# Antibody variants against a ParB/Sulfiredoxin domain-containing protein

The target was a ParB/Sulfiredoxin domain-containing protein from Erysipelotrichaceae.

Target sequence: MINKKVHISKIHFTYVESEALIDSIAKRGVAIAVQVNMHDDYYECVDGNKRLTACKILSLQDKKFEMVPVMIMNDYSKAGSAFWGNTQNKH

Starting antibody Fv, numbered sequentially along each chain: VH: QVQLVESGPEMRKPGESLKISCKTSGYDFDDYWIAWVRQLPGKGLQWMGIIFPDNGDTRYHPSVQGHVTMSTDSSLTTAYLQWSSLKASDTGIYYCARADPLTNGYYVMDSWGQGTLVTVSS VL: DIQLTQSPDSLAVSLGERATINCKSSQSFLYSDGGDKRLAWYQHKSGQPPKLLFFWGRLRASGVSDRFSGSGSGTDFTLTIDNLQAEDVALYYCQHSDEDPSNFGQGTKLEIK

Predicted complex (target, then binder):
């Protein structure tokens, strides 16, 4: 399962603010899924801290921003991967 | 839906102890700060402090530091504000609120309790 | 700590007119990039708990009338209420949480003229 929506409270990320991205996401939503590694009971942000920060800020304006589109990367390159198209082309 | 329900009105004399409560529901209690905000007679809103239930991190306004204690019980999803020795100047309305940490160094009180009236008089 | 000074302390505005409330911080904010966005506005009506109106300097909280607008940058911030209604009679507070204590402004009382 590579692409899905996950509640932002289950995603560990670093806050990084972007006014332009806040404005863009407010109008158009999250166009590019946030890249995460899945752990047993949470997701770890690999790429998308700015998008997640924008969603968190916007969530008090509209609760729909609590549900974030994610792409699960499952980096186990030392042991192999179930991802097909391990480049930019995800699921 | 997020709800904060505070305990009922209290009447006390100076020197008495008091513990008021703020029962929360509809969200993950450990993920948000709880703020306490009071309004003394004839005054505006005064931020008293915040507590993070997950780890107990607590920040007090200097004017109430050492006079009040904030605490939480995650199993009851409840926050508490308590005095060991009330003063007449503590008379006022005490609000609890969910302080939502939106980004670095920034939170907003996005949901509020109904307020607890505390009356302290001889 | 950061002190917030609101102006005016009170104002009376006719129904249907525009009310303007200002908030000024005593110093620059810790987060200089985006720090001037770490302000919120609250409405406090008699007999009710406070209510979040605006956050992040300009974003309207869910359920708040579009007659309310918030703006500002640097140390100067403004709350504007267009087409004033009787239900807007309240105290209005700004608050900044760039550092603790997260003080409120002293409040602005809004009345119908």
């Amino acid at each position: 399962m590579i692409n899905k929506k996950v509640h932002i409270s289950k995603i560990h990320f670093t806050y990084v603010e972007s006014e332009a991205l806040i404005d863009s996401i407010a109008k158009r939503g999250v166009a590019i899924a946030v890249q995460v590694n899945m752990h047993d009971d949470y997701y770890e942000c690999v790429d998308g801290n700015k998008r997640l920060t924008a969603c968190k800020i916007l969530s008090l304006q509209d609760k729909k921003f609590e549900m974030v589109p994610v792409m699960i990367m499952n980096d186990y390159s030392k042991a192999g991967s179930a991802f097909w198209g391990n480049t930019q082309n995800k699921h | 839906q997020v709800q904060l329900v505070e305990s009922g009105p209290e009447m006390r004399k100076p020197g008495e102890s008091l513990k008021i409560s703020c029962k929360t529901s509809g969200y993950d209690f450990d993920d948000y700060w709880i703020a306490w905000v009071r309004q003394l007679p004839g005054k505006g809103l005064q931020w008293m402090g915040i507590i993070f239930p997950d780890n107990g991190d607590t920040r007090y306004h200097p004017s109430v530091q050492g006079h009040v204690t904030m605490s939480t019980d995650s199993s009851l999803t409840t926050a508490y504000l308590q005095w060991s020795s009330l003063k007449a100047s503590d008379t006022g309305i005490y609000y609890c609120a969910r302080a939502d940490p939106l980004t670095n160094g920034y939170y907003v009180m996005d949901s509020w309790g109904q307020g607890t009236l505390v009356t302290v008089s001889s | 700590d950061i002190q917030l000074t609101q102006s005016p302390d009170s104002l009376a505005v006719s129904l249907g007119e525009r009310a303007t409330i200002n908030c000024k911080s005593s110093q620059s904010f810790l987060y200089s990039d985006g720090g001037d966005k770490r302000l919120a506005w609250y409405q406090h009506k008699s007999g009710q708990p406070p209510k979040l109106l605006f956050f992040w300097g300009r974003l309207r909280a869910s359920g708040v009338s579009d007659r309310f607008s918030g703006s500002g940058s640097g140390t100067d911030f403004t709350l504007t209420i267009d087409n004033l209604q009787a239900e807007d009679v309240a105290l209005y507070y700004c608050q900044h949480s760039d550092e603790d204590p997260s003080n409120f402004g002293q409040g602005t009382k809004l009345e119908i003229k």

All structures and binding outcomes here were predicted by computer, and none was measured in the laboratory.

## CDR-H3 and the VL surface

The first mutant had histidine in place of VH Thr103 and tyrosine in place of VL Arg58. It was a far poorer predicted binder than the starting design, which remained the reference. Thr103, in CDR-H3, had hydrogen-bonded to target Glu17, while Arg58, in CDR-L2, had formed salt bridges with target Glu19 and Asp23. The mutant had no reliable pose, so its contacts could not be read.

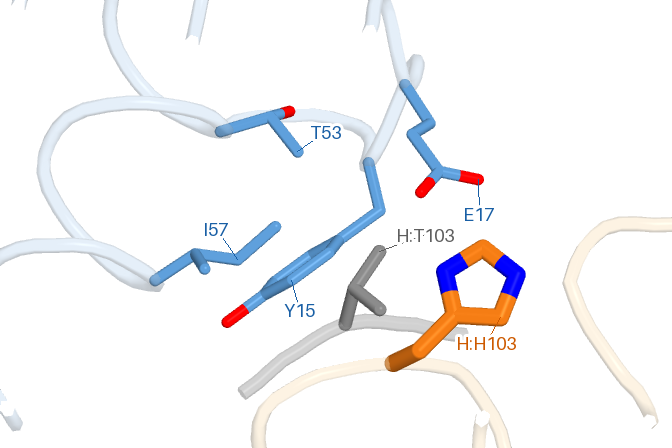
Histidine (orange, new) in place of VH Thr103 (gray, old), with target Tyr15, Glu17, Thr53 and Ile57 (blue). Here and below, any dashes link polar atoms that lie close in one sampled model; the text goes by what most predictions agree on, which may be fewer bonds.

Valine in place of VH Asp110, phenylalanine in place of VL Leu59 and lysine in place of VL Arg60 were together predicted to diminish binding sharply. The original residues had touched target Leu60, Leu58 and Gln61, respectively, all on one helix. No dependable placement emerged to show which swap mattered.

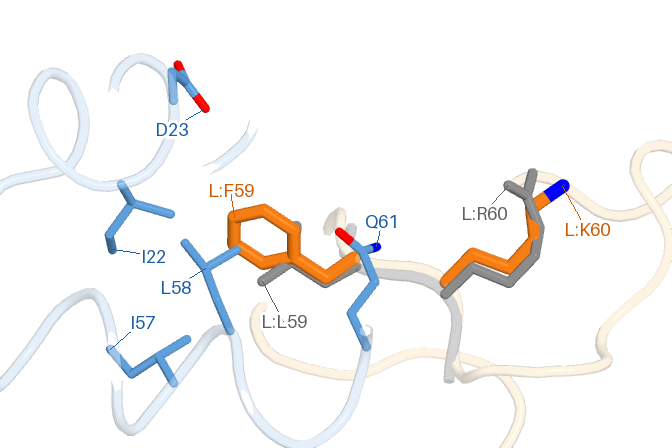
Phenylalanine and lysine in place of VL Leu59 and Arg60, overlaid on the earlier pose near target Leu58 and Gln61.

With arginine in place of VL Lys37, isoleucine in place of VL Phe55 and serine in place of VL Trp56, predicted binding was greatly reduced. Lys37 had rested against target Glu19, Phe55 against target Ile57, Leu60 and Gln61, and Trp56 against target Glu17, Glu19, Ile22 and Ile57. The new pose was uncertain, but removing both rings plausibly uncovered a hydrophobic patch.

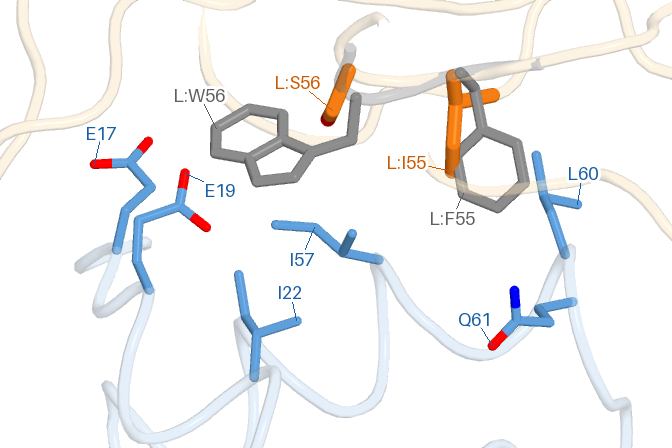
Isoleucine and serine in place of VL Phe55 and Trp56, overlaid on the earlier pose near target Ile22, Ile57 and Leu60.

Valine in place of VH Leu102, tyrosine in place of VL Arg38 and alanine in place of VL Ser62 had a strongly negative predicted effect. Leu102 had contacted target Leu60, Ser62 had bonded to its backbone, and Arg38 had paired with target Glu17. Shorter reach or lost charge may have mattered, though the complex could not be modelled confidently.

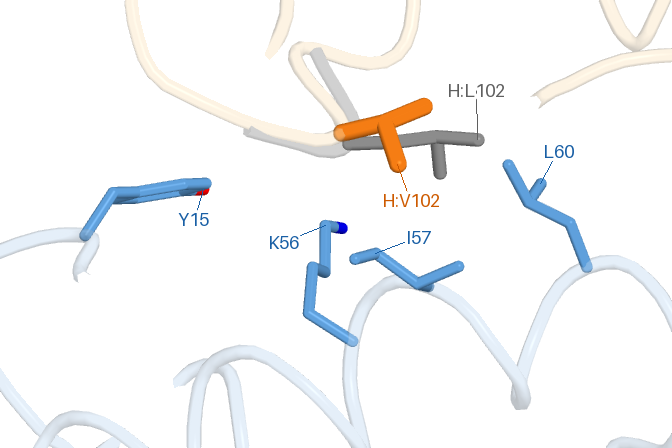
Valine in place of VH Leu102, with target Lys56, Ile57 and Leu60.

Serine in place of VH Thr103, asparagine in place of VL Phe55 and valine in place of VL Leu59 gave a much poorer predicted binder. All three swaps removed nonpolar surface that had touched target Ile57 or Leu58. That was a possible cause, but no trustworthy pose supported it.

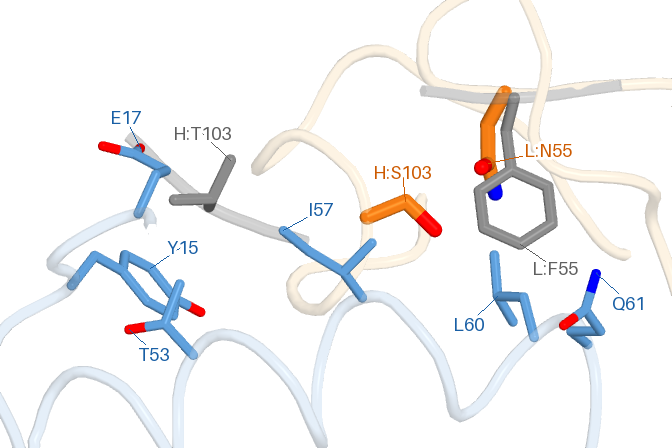
Serine in place of VH Thr103 and asparagine in place of VL Phe55, overlaid on the earlier pose near target Glu17, Ile57 and Leu60.

## Around target Tyr15, Lys56 and Leu60

Asparagine in place of VH Asp100, glutamate in place of VH Pro101 and glycine in place of VL Ser62 were predicted to boost binding, and this mutant became the reference. Asn100 hydrogen-bonded to target Lys56, replacing a salt bridge. Glu101 kept the backbone bond to target Tyr15, packed against that residue and added a backbone bond to Lys56. Gly62 retained its backbone bond to target Leu60.

The pose also shifted. VH Leu102 reached target Ile57 and VL Lys37 gained a salt bridge with target Glu19, while VH Thr103 left Ile57 and VH Asn104 lost a bond to the Tyr15 backbone. No single swap could be credited.

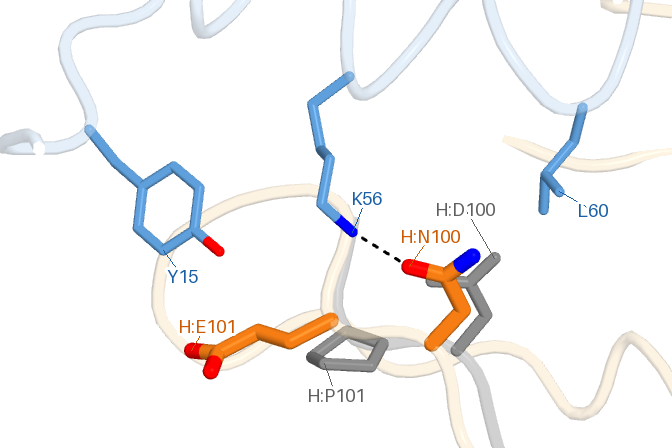
Asparagine and glutamate in place of VH Asp100 and Pro101, with target Tyr15, Lys56 and Leu60.

Predicted binding fell steeply with asparagine in place of VH Asp110 and lysine in place of VL Leu59. Asp110 had lain against target Leu60, and Leu59 now only grazed the same helix. These modest contacts did not explain the loss, and the mutant's pose was unresolved.

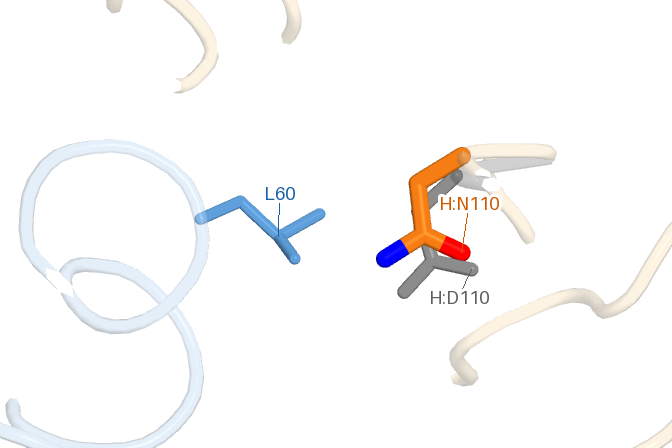
Asparagine in place of VH Asp110, overlaid on the earlier pose beside target Leu60.

Tryptophan in place of VH Glu101, asparagine in place of VL Lys37 and glutamine in place of VL Gly62 reduced predicted binding. In a shifted pose, Trp101 gave up target Tyr15 and lay against target Asn86, Thr87 and Gln88. Asn37 offered target Glu19 a hydrogen bond instead of a salt bridge, and Gln62 kept its backbone bond. The added surface apparently did not repay the losses.

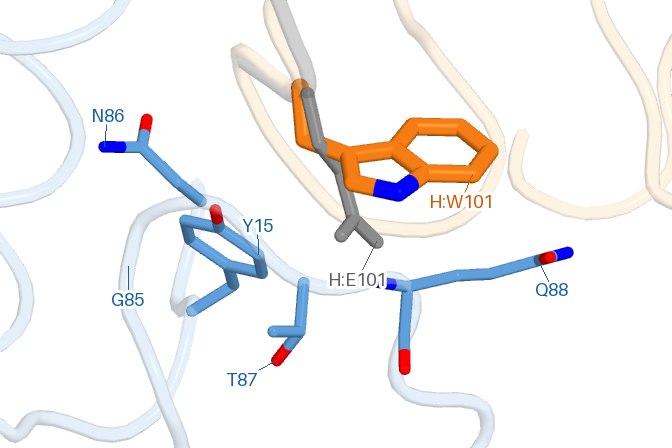
Tryptophan in place of VH Glu101, with the old binder overlaid on the new pose near target Tyr15, Asn86, Thr87 and Gln88.

## Target Glu17 and the neighboring CDRs

For alanine in place of VH Thr103 and methionine in place of VL Arg38, the predicted effect was negative. Target Glu17 lost both the threonine's hydrogen bond and the arginine's salt bridge, and VH Asn104 came away from target Tyr15. Neither new side chain could donate a hydrogen bond, which probably left the carboxylate poorly satisfied.

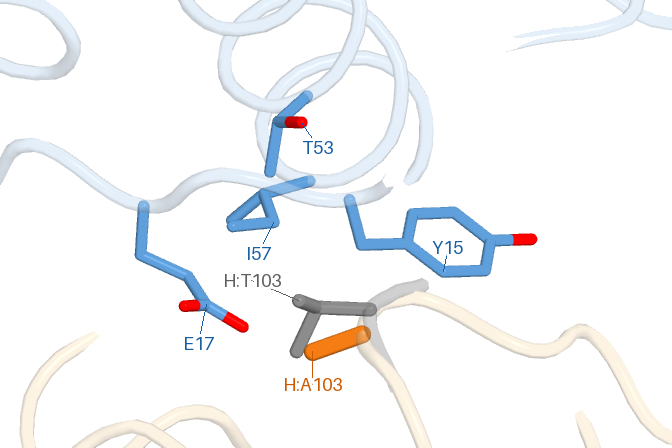
Alanine in place of VH Thr103, with target Tyr15, Glu17, Thr53 and Ile57.

Glutamine in place of VH Asp31 and tyrosine in place of VH Asn104 gave a better predicted binder, which became the reference. In CDR-H1, position 31 lost a salt bridge with target Lys10 and merely brushed target Ser9. Tyr104 met target Tyr15, as asparagine had. Its ring may have packed better, but the contacts did not clearly explain the gain.

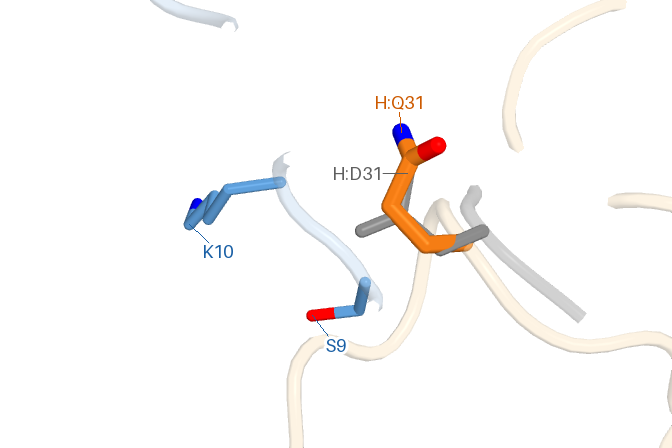
Glutamine in place of VH Asp31, with target Ser9 and Lys10.

Proline in place of VH Tyr104, serine in place of VL Gly62 and serine in place of VL Pro101 were predicted to diminish binding greatly. Positions 104 and 62 kept their contacts, and VL 101 still had no steady partner. However, target Glu17 lost its bonds to VH Thr103 and VL Arg38, and VH Glu101 lost its backbone bond to target Lys56. Proline's constrained backbone may have distorted CDR-H3.

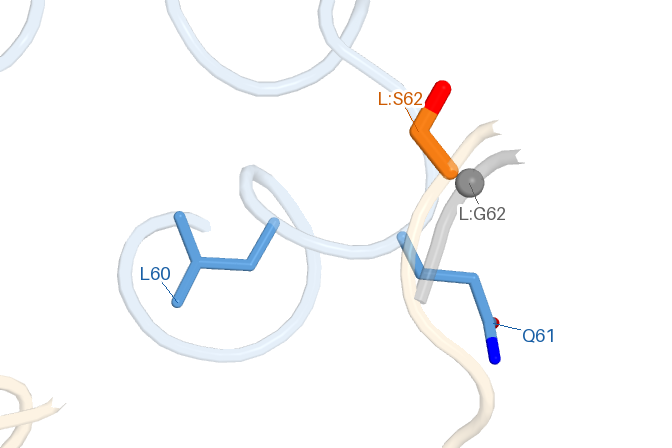
Serine in place of VL Gly62, with target Leu60 and Gln61.

With tyrosine in place of VL Arg38 and asparagine in place of VL Arg58, the predicted effect was strongly negative. Tyr38 still hydrogen-bonded to target Glu17, but without a charge, and Asn58 lost hold of target Glu19 and Asp23. Removing two positive charges probably suited this acidic surface badly.

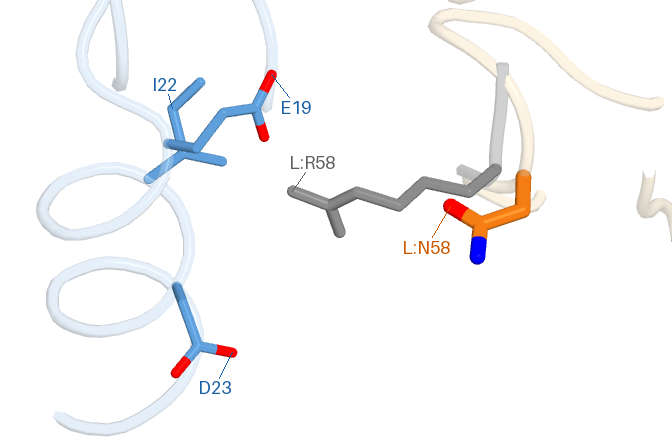
Asparagine in place of VL Arg58, with target Glu19, Ile22 and Asp23.

## CDR-L1, CDR-L2 and the target helices

Tyrosine in place of VL Lys37, tryptophan in place of VL Leu59 and leucine in place of VL Arg60 made a far poorer predicted binder. Lys37 had paired with target Glu19, Leu59 had skimmed target Leu58, and Arg60 had made a backbone bond to target Gln61. Lost charge or added bulk could have contributed, but no reliable pose distinguished them.

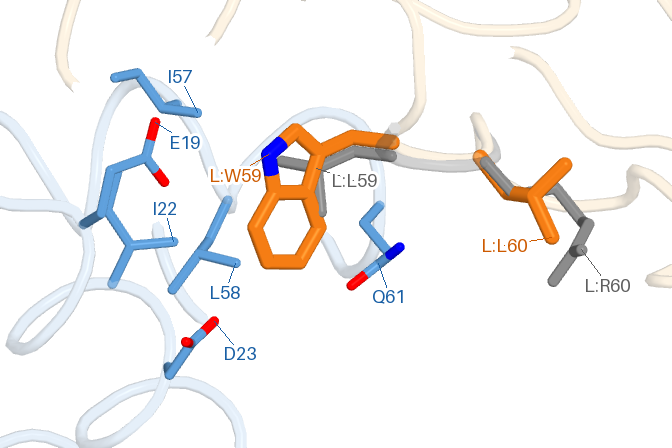
Tryptophan and leucine in place of VL Leu59 and Arg60, overlaid on the earlier pose near target Leu58 and Gln61.

Asparagine in place of VL Gly34, lysine in place of VL Arg38 and threonine in place of VL Gly62 improved predicted binding, and all three were carried into the reference. Lys38 made only marginal contact with target Glu17, but Asn34 packed against it and donated a hydrogen bond, perhaps compensating for the lost salt bridge. Thr62 kept the existing backbone bond and added hydrogen bonds to the backbone of target Leu60 and Gln61, consistent with a hydroxyl capping the helix end.

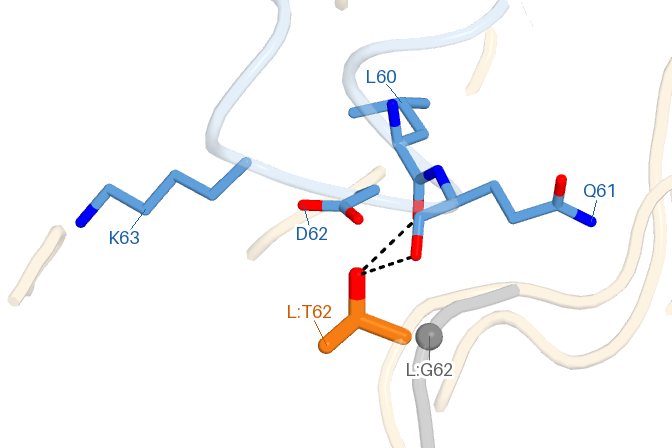
Threonine in place of VL Gly62, with target Leu60, Gln61, Asp62 and Lys63.

Aspartate in place of VH Gln31, lysine in place of VH Glu101 and tyrosine in place of VL Arg58 sharply reduced predicted binding. Gln31 had scarcely touched the target. Lys101 may have been repelled by target Lys56, and Tyr58 could not replace the salt bridges to target Glu19 and Asp23. An uncertain pose left both explanations tentative.

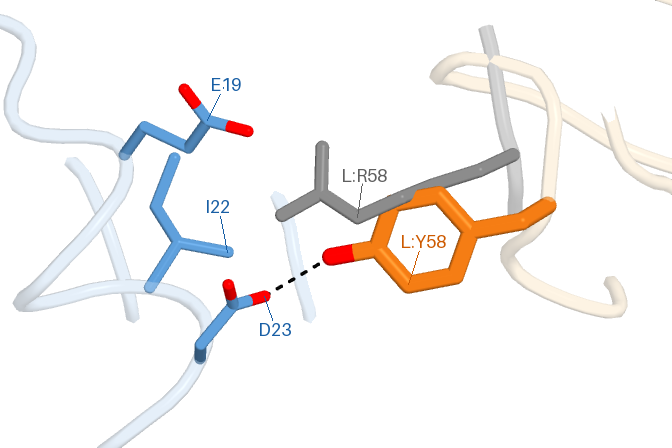
Tyrosine in place of VL Arg58, with target Glu19, Ile22 and Asp23.

Glycine in place of VH Gln31, asparagine in place of VH Asp110 and asparagine in place of VL Phe55 had a large negative predicted effect. Gln31 had been peripheral, whereas Asp110 and the framework residue Phe55 had both contacted target Leu60. No convincing pose emerged, as with every earlier swap at either of those two positions.

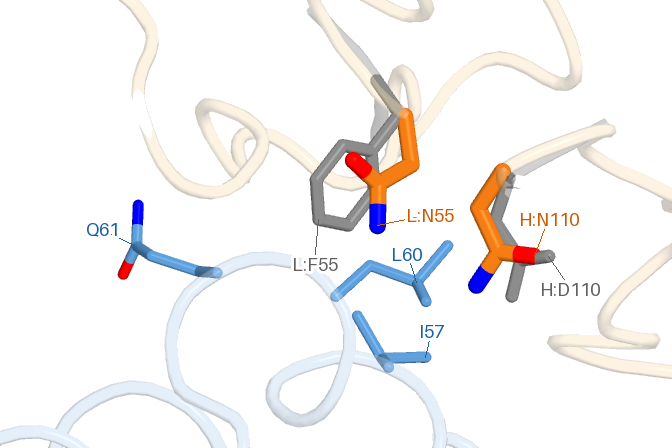
Asparagine in place of both VL Phe55 and VH Asp110, overlaid on the earlier pose near target Ile57, Leu60 and Gln61.

## The whole interface

The best design carried VH Gln31, Asn100, Glu101 and Tyr104, with VL Asn34, Lys38 and Thr62. It was a far better predicted binder than the start, and its interface was modelled with confidence.

Final sequence: VH: QVQLVESGPEMRKPGESLKISCKTSGYDFDQYWIAWVRQLPGKGLQWMGIIFPDNGDTRYHPSVQGHVTMSTDSSLTTAYLQWSSLKASDTGIYYCARANELTYGYYVMDSWGQGTLVTVSS VL: DIQLTQSPDSLAVSLGERATINCKSSQSFLYSDNGDKKLAWYQHKSGQPPKLLFFWGRLRATGVSDRFSGSGSGTDFTLTIDNLQAEDVALYYCQHSDEDPSNFGQGTKLEIK

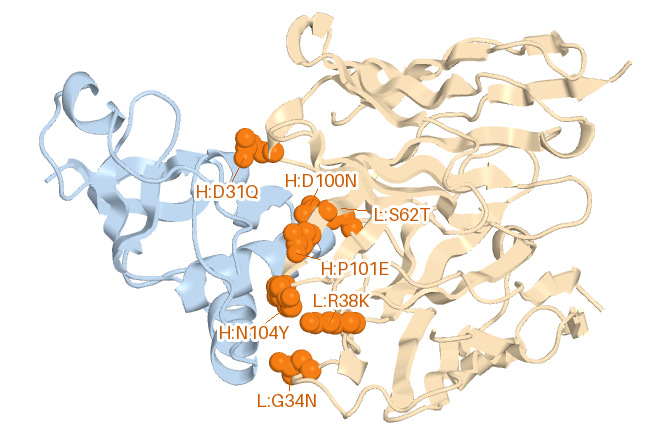
The final complex, with the target pale blue, the binder pale orange and side chains that differ from the start as orange spheres.

The predictions favored aromatic and aliphatic cover for target Ile22, Ile57 and Leu60, supplied by VL Phe55, VL Trp56 and VH Leu102. They favored positive charges at VL 37 and 58 facing target Glu19 and Asp23, and hydrogen-bond donors such as VH Thr103 and VL Asn34 at target Glu17. Target Tyr15 and Lys56 were well served by VH Asn100, Glu101 and Tyr104, and the helix end by the small hydroxyl-bearing VL Thr62.

Because swaps always came in groups, these preferences remained inferences. The predictions argued against removing the VL aromatic rings, neutralizing VL Lys37 or Arg58, replacing VH Asp110 or VL Leu59, putting proline at VH 104, or leaving target Glu17 without a polar partner.